The target was the bacterial TrpR-like protein YerC/YecD: MNAKLRTKETAMLCQAFLALEAEEECLAFFEDLLTVQELQSIAQRLAVAQLLDQGQTYEDIARLTGASSATISRVKRALAFGADGYRLVLDRLAKAR

The starting binder was an antibody Fv: VH: QVQLLESGAVLARPGTSVKISCKASGFSIEFVIIHWVKQRPGQGLEWIGGNIEGWGATMYDPKFQGRVTITADTSTSTVFMELSSLRSEDTAVYYCARGYNMGLAYWGQGTLVTVSS VL: DIQMTQSPSSLSASVGDRVTITCKASQDIDGMLSWYQQKPEKAPKSLIYYATRLDDGVPSRFSGSGSGTDYTLTISSLQPEDFATYYCLQNWLEPLTFGGGTKVEIK

Computed backbone of the complex, before any changes:
Amino acid sequence: MNAKLRTKETAMLCQAFLALEAEEECLAFFEDLLTVQELQSIAQRLAVAQLLDQGQTYEDIARLTGASSATISRVKRALAFGADGYRLVLDRLAKAR
Amino acid sequence: QVQLLESGAVLARPGTSVKISCKASGFSIEFVIIHWVKQRPGQGLEWIGGNIEGWGATMYDPKFQGRVTITADTSTSTVFMELSSLRSEDTAVYYCARGYNMGLAYWGQGTLVTVSS
Amino acid sequence: DIQMTQSPSSLSASVGDRVTITCKASQDIDGMLSWYQQKPEKAPKSLIYYATRLDDGVPSRFSGSGSGTDYTLTISSLQPEDFATYYCLQNWLEPLTFGGGTKVEIK
Repeated sequence: MNAKLRTKETAMLCQAFLALEAEEECLAFFEDLLTVQELQSIAQRLAVAQLLDQGQTYEDIARLTGASSATISRVKRALAFGADGYRLVLDRLAKAR
Repeated sequence: QVQLLESGAVLARPGTSVKISCKASGFSIEFVIIHWVKQRPGQGLEWIGGNIEGWGATMYDPKFQGRVTITADTSTSTVFMELSSLRSEDTAVYYCARGYNMGLAYWGQGTLVTVSS
Repeated sequence: DIQMTQSPSSLSASVGDRVTITCKASQDIDGMLSWYQQKPEKAPKSLIYYATRLDDGVPSRFSGSGSGTDYTLTISSLQPEDFATYYCLQNWLEPLTFGGGTKVEIK
């Protein structure tokens, strides 16, 4: 875990995310917290990670998500060599009913 | 436990169709790609296509164009591959496989399809 | 389509030998390559993903290397259970394509 991410502000942000209990609460918080572009960028990175994890090709990921080659490459490295945050979330999403 | 259970072996006549099922357990198929892979007797592996329901996306190798249809039923966690206009060269084992870690990590046991006149 | 030229198509080796298997892609596939082991009448088993990453439960004698168009699977000390057919797979571009396979035989 990157020690630079351990600040009072990031701890509060983590607790705020953990307090959300429904999709509508998440959307309301994201609307206040993020610009549309920031939210779209974050959502796009997660979609790229999911499709990469599932063996989707570069060309189809670009087509389905609109992501640039730079974004796809960055997410590839994070999925393979990062802090396993994508692995954790993707596994939980795959188990959801 | 992640498991993929395929339907049983099929004996079919040329010109007919076969529909193979792949039942997933231990995960939801909505945001997972189930890939289909063909292996003729004594031959190598050949990708057929894949489907991810949550994206409304189905992908096919052009070599199977017009003859293969991959569908899914998320309520039963089952993916299907239908191959039509069967020929003798369609005699093969057909595997379903789940995408994971940028590869095909989990495999069904395969379904033998025999096409004989 | 990206062609995956796998070599050799077969090889004979003894327990304890170092074995190398290569896959050459017809174009750069940016490390999007995985390795599989298949025993007779069994489904393939995943060994290596993203060219170099060992899958869970795979013995450390297996390793993957390479980049661009040239990729290698190495078995550092062949064991009796390693006699099988090995395949590479690229998933950089559709259609996904396998190499032709390498049958590793005893002796």

The site was largely helical, with a short loop from G55 to T57. Around that loop lay Q50 through Q54 and Y58 through T65, flanked by K76, A80 and F81 and by R87 through R97. Target residues appear without a prefix, while H: and L: mark the binder's heavy and light chains, each numbered sequentially. All structures and binding outcomes here were computed, not measured. Each candidate was compared with the working design, the best so far.

The first candidate swapped V to S at position H:32 and G to L at position H:99. The valine had rested against Q54, and the glycine backbone had hydrogen-bonded to it. Carrying both, the binder was predicted to attach far less firmly. The model could not place it reliably. Leucine may have crowded Q54, though the swaps were not separated.

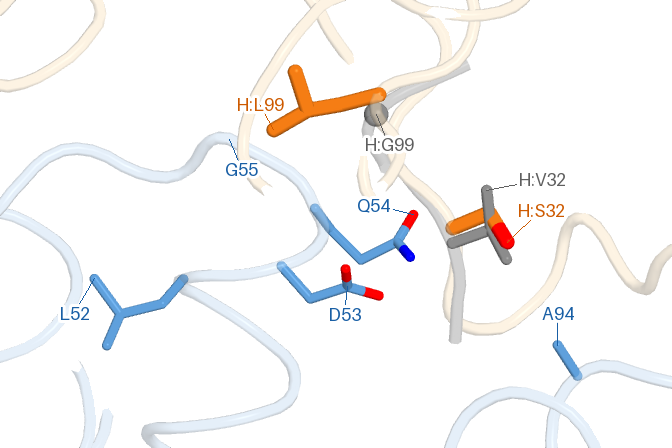
V to S at H:32 and G to L at H:99 near D53, Q54 and A94, with old side chains gray, new ones orange and target residues blue. In every panel, a dashed line is a polar contact in that particular model; the text follows the consensus of the predictions, so the two can differ.

E to S at position L:94 replaced a glutamate lying close to the similarly charged D60. The predicted hold was tighter, and this became the working design. Serine only grazed T57 and D60, so the gain probably came from relieving repulsion.

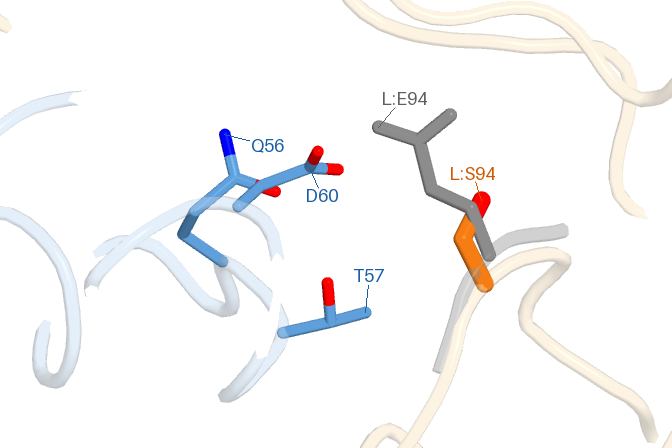
E to S at L:94, beside T57 and D60.

Next came G to N at position H:103 and S to V at position L:94, where the old residues had brushed D53 and the T57/D60 pair, respectively. Together they weakened predicted binding. Valine leaned on T57, asparagine found no stable partner, and H:M102 lost its packing against L52 and A80. That loss may have outweighed the new contact.

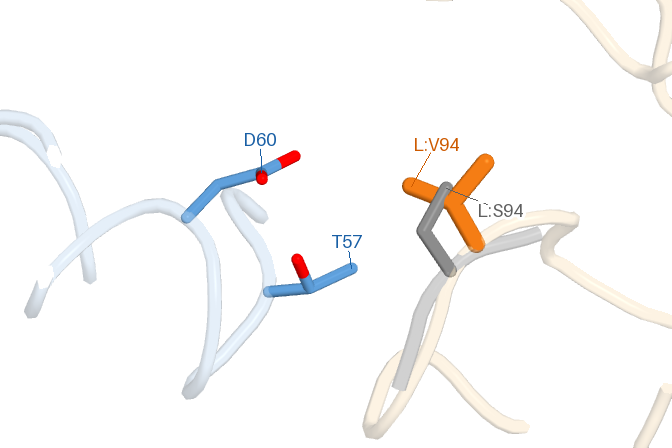
S to V at L:94, beside T57 and D60.

S to G at position H:28 accompanied E to Y at position H:30. The serine had shared a backbone hydrogen bond with A94; the glutamate had no lasting contact. The binder was expected to attach more firmly, and both swaps were kept. Glycine preserved the A94 bond, tyrosine lay against R97 and bonded to its backbone, and H:F31 reached L93 and R97. This broader contact plausibly explained the gain.

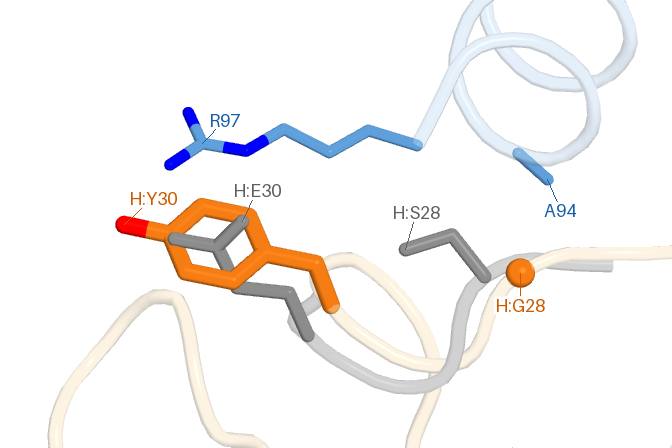
S to G at H:28 and E to Y at H:30, near A94 and R97.

Another candidate combined R to F at position H:98 with Y to H at position H:100. The arginine had skimmed Q54 and A94. The tyrosine had bonded to the D53 backbone and both pressed against and hydrogen-bonded to R87 and D91. The modelled hold was looser. Phenylalanine made no persistent contact, and the smaller histidine kept the bonds but lost packing against D91. Either could have been responsible.

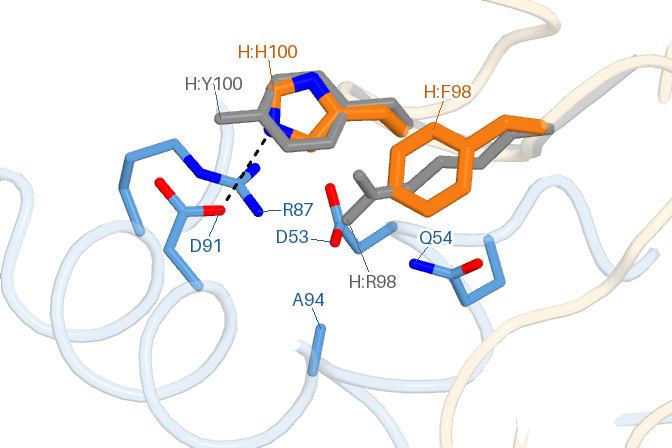
R to F at H:98 and Y to H at H:100, among D53, Q54, R87, D91 and A94.

Y to K at position H:100 replaced the same ring against R87 and D91, this time alone. It weakened predicted binding. Lysine formed a salt bridge with D91 but brought positive charge close to R87. A large neutral ring apparently suited these oppositely charged neighbours better.

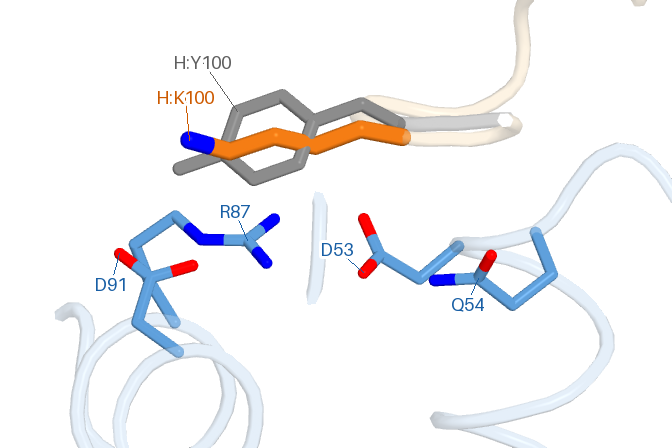
Y to K at H:100, beside D53, R87 and D91.

Three swaps came together: F to Y at position H:31, G to S at position H:103 and W to H at position L:92. The phenylalanine had contacted Q50, L93 and R97, the glycine had brushed D53, and the tryptophan had lain against Y58, backbone bonded to backbone. The binder was predicted to attach more firmly, and all three were carried forward. Contacts changed little and did not explain the gain: tyrosine stopped packing against Q50 but kept its backbone bond there, and L:D30 lost a backbone bond to K76.

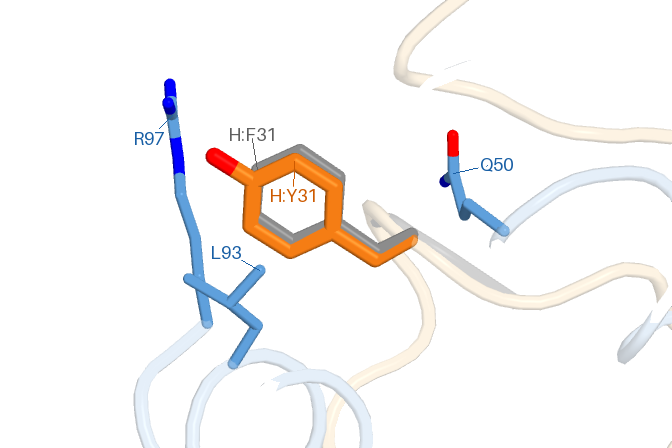
F to Y at H:31, among Q50, L93 and R97.

I to Y at position H:33 was paired with N to T at position L:91. The isoleucine had touched Q54 and Q56, and the asparagine had hydrogen-bonded to the G55 backbone. The computed hold was looser. Tyrosine added contact with G55, but threonine lost the bond there, and H:Y31 lost its bond to Q50. Extra bulk seemingly failed to compensate for the missing hydrogen bonds.

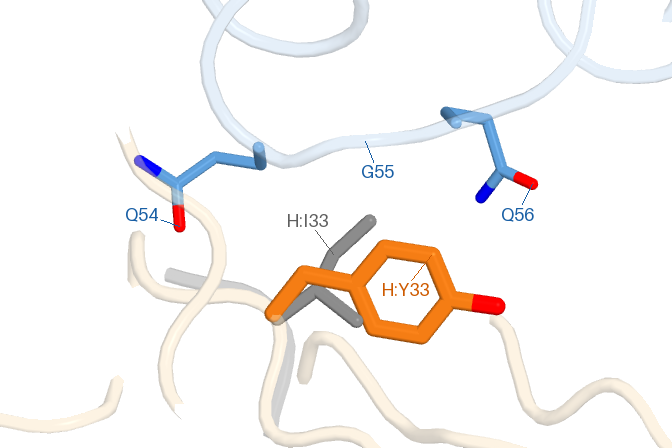
I to Y at H:33, beside Q54, G55 and Q56.

Y to E at position H:31 and M to G at position L:32 removed side chains that had covered L93 and R97, and K76, respectively. The pair weakened predicted binding. Glutamate retained only the backbone bond to Q50, and glycine scarcely reached K76. The backbone bonds to A94 and R97 disappeared, and L:D30 traded its K76 salt bridge for hydrogen bonds. Reduced packing on both flanks was a likely cause.

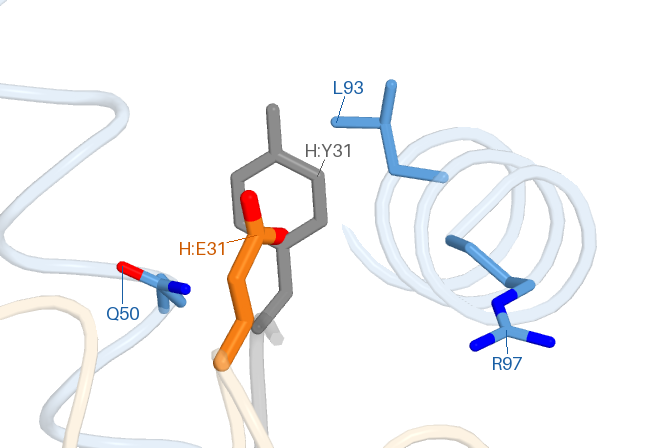
Y to E at H:31, among Q50, L93 and R97.

G to Q at position H:99 was tested alone, replacing the glycine whose backbone bonded to Q54. The binder was expected to attach far less firmly. No dependable arrangement of the complex emerged, suggesting that the position lacked room for a side chain or needed glycine's backbone freedom.

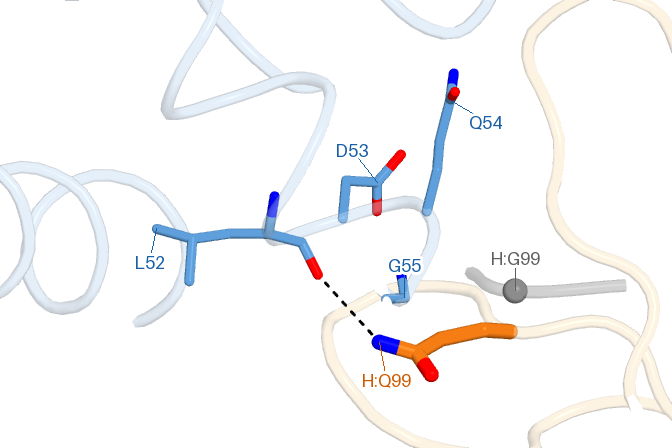
G to Q at H:99, near L52 through G55.

S to P at position H:103 replaced a light contact with D53. The predicted hold was looser. Proline settled against G55, but the backbone bonds to A94 and R97 vanished, as did the contact of H:Y31 with L93. Its rigid ring may have shifted how the binder sat.

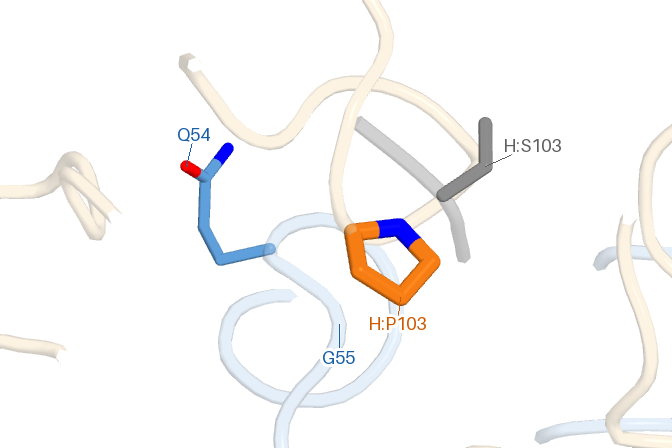
S to P at H:103, beside Q54 and G55.

M to V at position H:102 came with R to K at position L:53. The methionine had nestled among L52, L79 and A80; the arginine had touched F81 and bonded to the A80 backbone. The pair greatly weakened predicted binding. Lysine preserved the arginine's contacts, whereas valine kept only the backbone bond to D53. The short, branched side chain probably left the hydrophobic patch unfilled.

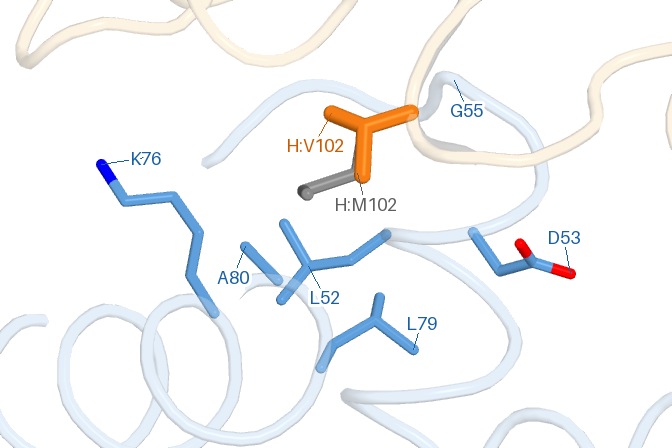
M to V at H:102, near L52, D53, L79 and A80.

G to N at position H:28 joined R to F at position H:98. The glycine had bonded to the A94 backbone, and the arginine had skimmed Q54 and A94. The binder was predicted to attach far less firmly. Asparagine kept its bond and reached R97, but H:Y30 lost R97 and H:Y100 lost its backbone bond to D53. Asparagine may have displaced H:Y30, although phenylalanine, hardly touching Q54, had also featured in an earlier setback.

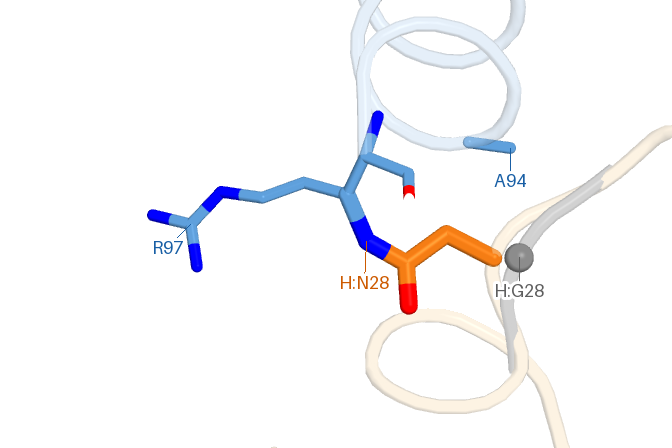
G to N at H:28, beside A94 and R97.

A further candidate combined F to W at position H:27, G to A at position H:99 and S to T at position H:103. The old residues had, respectively, grazed A94, bonded to Q54 and brushed D53. The modelled hold was much looser. Tryptophan remained peripheral, threonine had no stable contact, and alanine kept the bond while pressing against Q54. Given the leucine and glutamine results, even a methyl group at H:99 was suspect, though it was not tested alone.

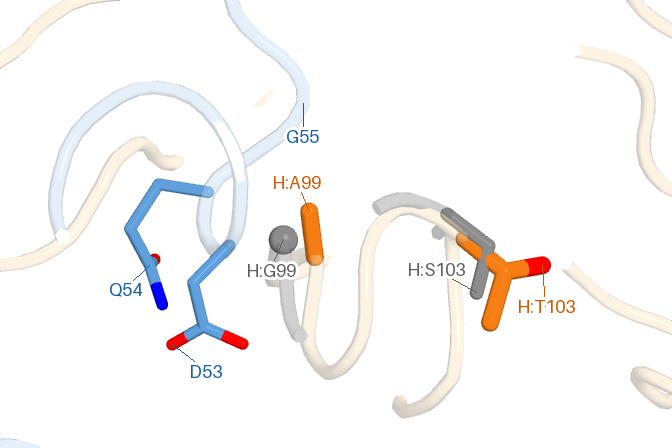
G to A at H:99 and S to T at H:103, near D53, Q54 and G55.

I to A at position H:33 accompanied G to V at position H:54. The isoleucine had touched Q54 and Q56; the glycine had no regular partner. The pair strengthened predicted binding and was kept. Alanine gave up Q56 but retained its packing and backbone bond with Q54, while valine just reached Q50. H:I52 now met Q54, H:V32 shifted to A94, and H:M59 moved to D60. The smaller residue may have let its neighbours settle, but neither swap could be credited alone.

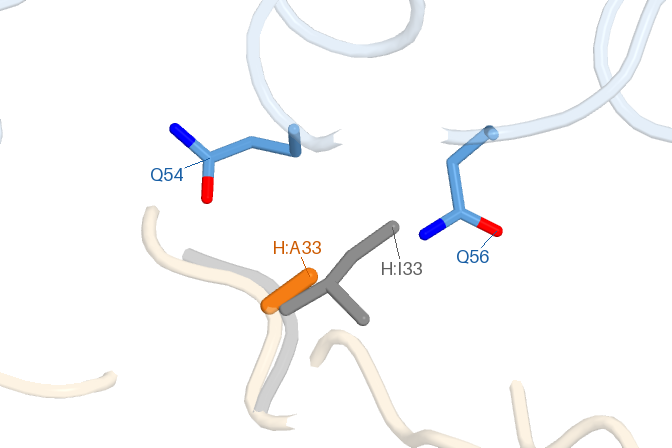
I to A at H:33, beside Q54 and Q56.

That candidate was the best overall, predicted to bind far better than the start, with a confidently modelled interface: VH: QVQLLESGAVLARPGTSVKISCKASGFGIYYVAIHWVKQRPGQGLEWIGGNIEVWGATMYDPKFQGRVTITADTSTSTVFMELSSLRSEDTAVYYCARGYNMSLAYWGQGTLVTVSS VL: DIQMTQSPSSLSASVGDRVTITCKASQDIDGMLSWYQQKPEKAPKSLIYYATRLDDGVPSRFSGSGSGTDYTLTISSLQPEDFATYYCLQNHLSPLTFGGGTKVEIK

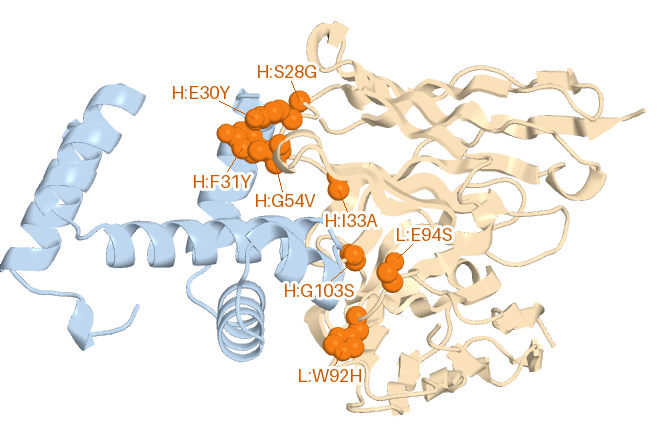
The whole final complex, with the target pale blue, the binder pale orange and side chains differing from the start as orange spheres.

The predictions favored a binder that gripped D53 through G55 with hydrogen bonds from H:33, H:35, H:99 through H:102 and L:91. They favored glycine at H:99, a large neutral ring at H:100 against R87 and D91, and a long hydrophobic side chain at H:102 against L52, L79 and A80. With less certainty, they supported aromatics at H:30 and H:31 by R97 and L93, and small residues at H:28, H:33 and H:103. H:W55, against L51 and L64, and L:Y50, against K76 through F81, also carried the interface but were never varied. The features to avoid were negative charge at L:94 beside D60, positive charge at H:100, proline at H:103 and, most consistently, any side chain at H:99.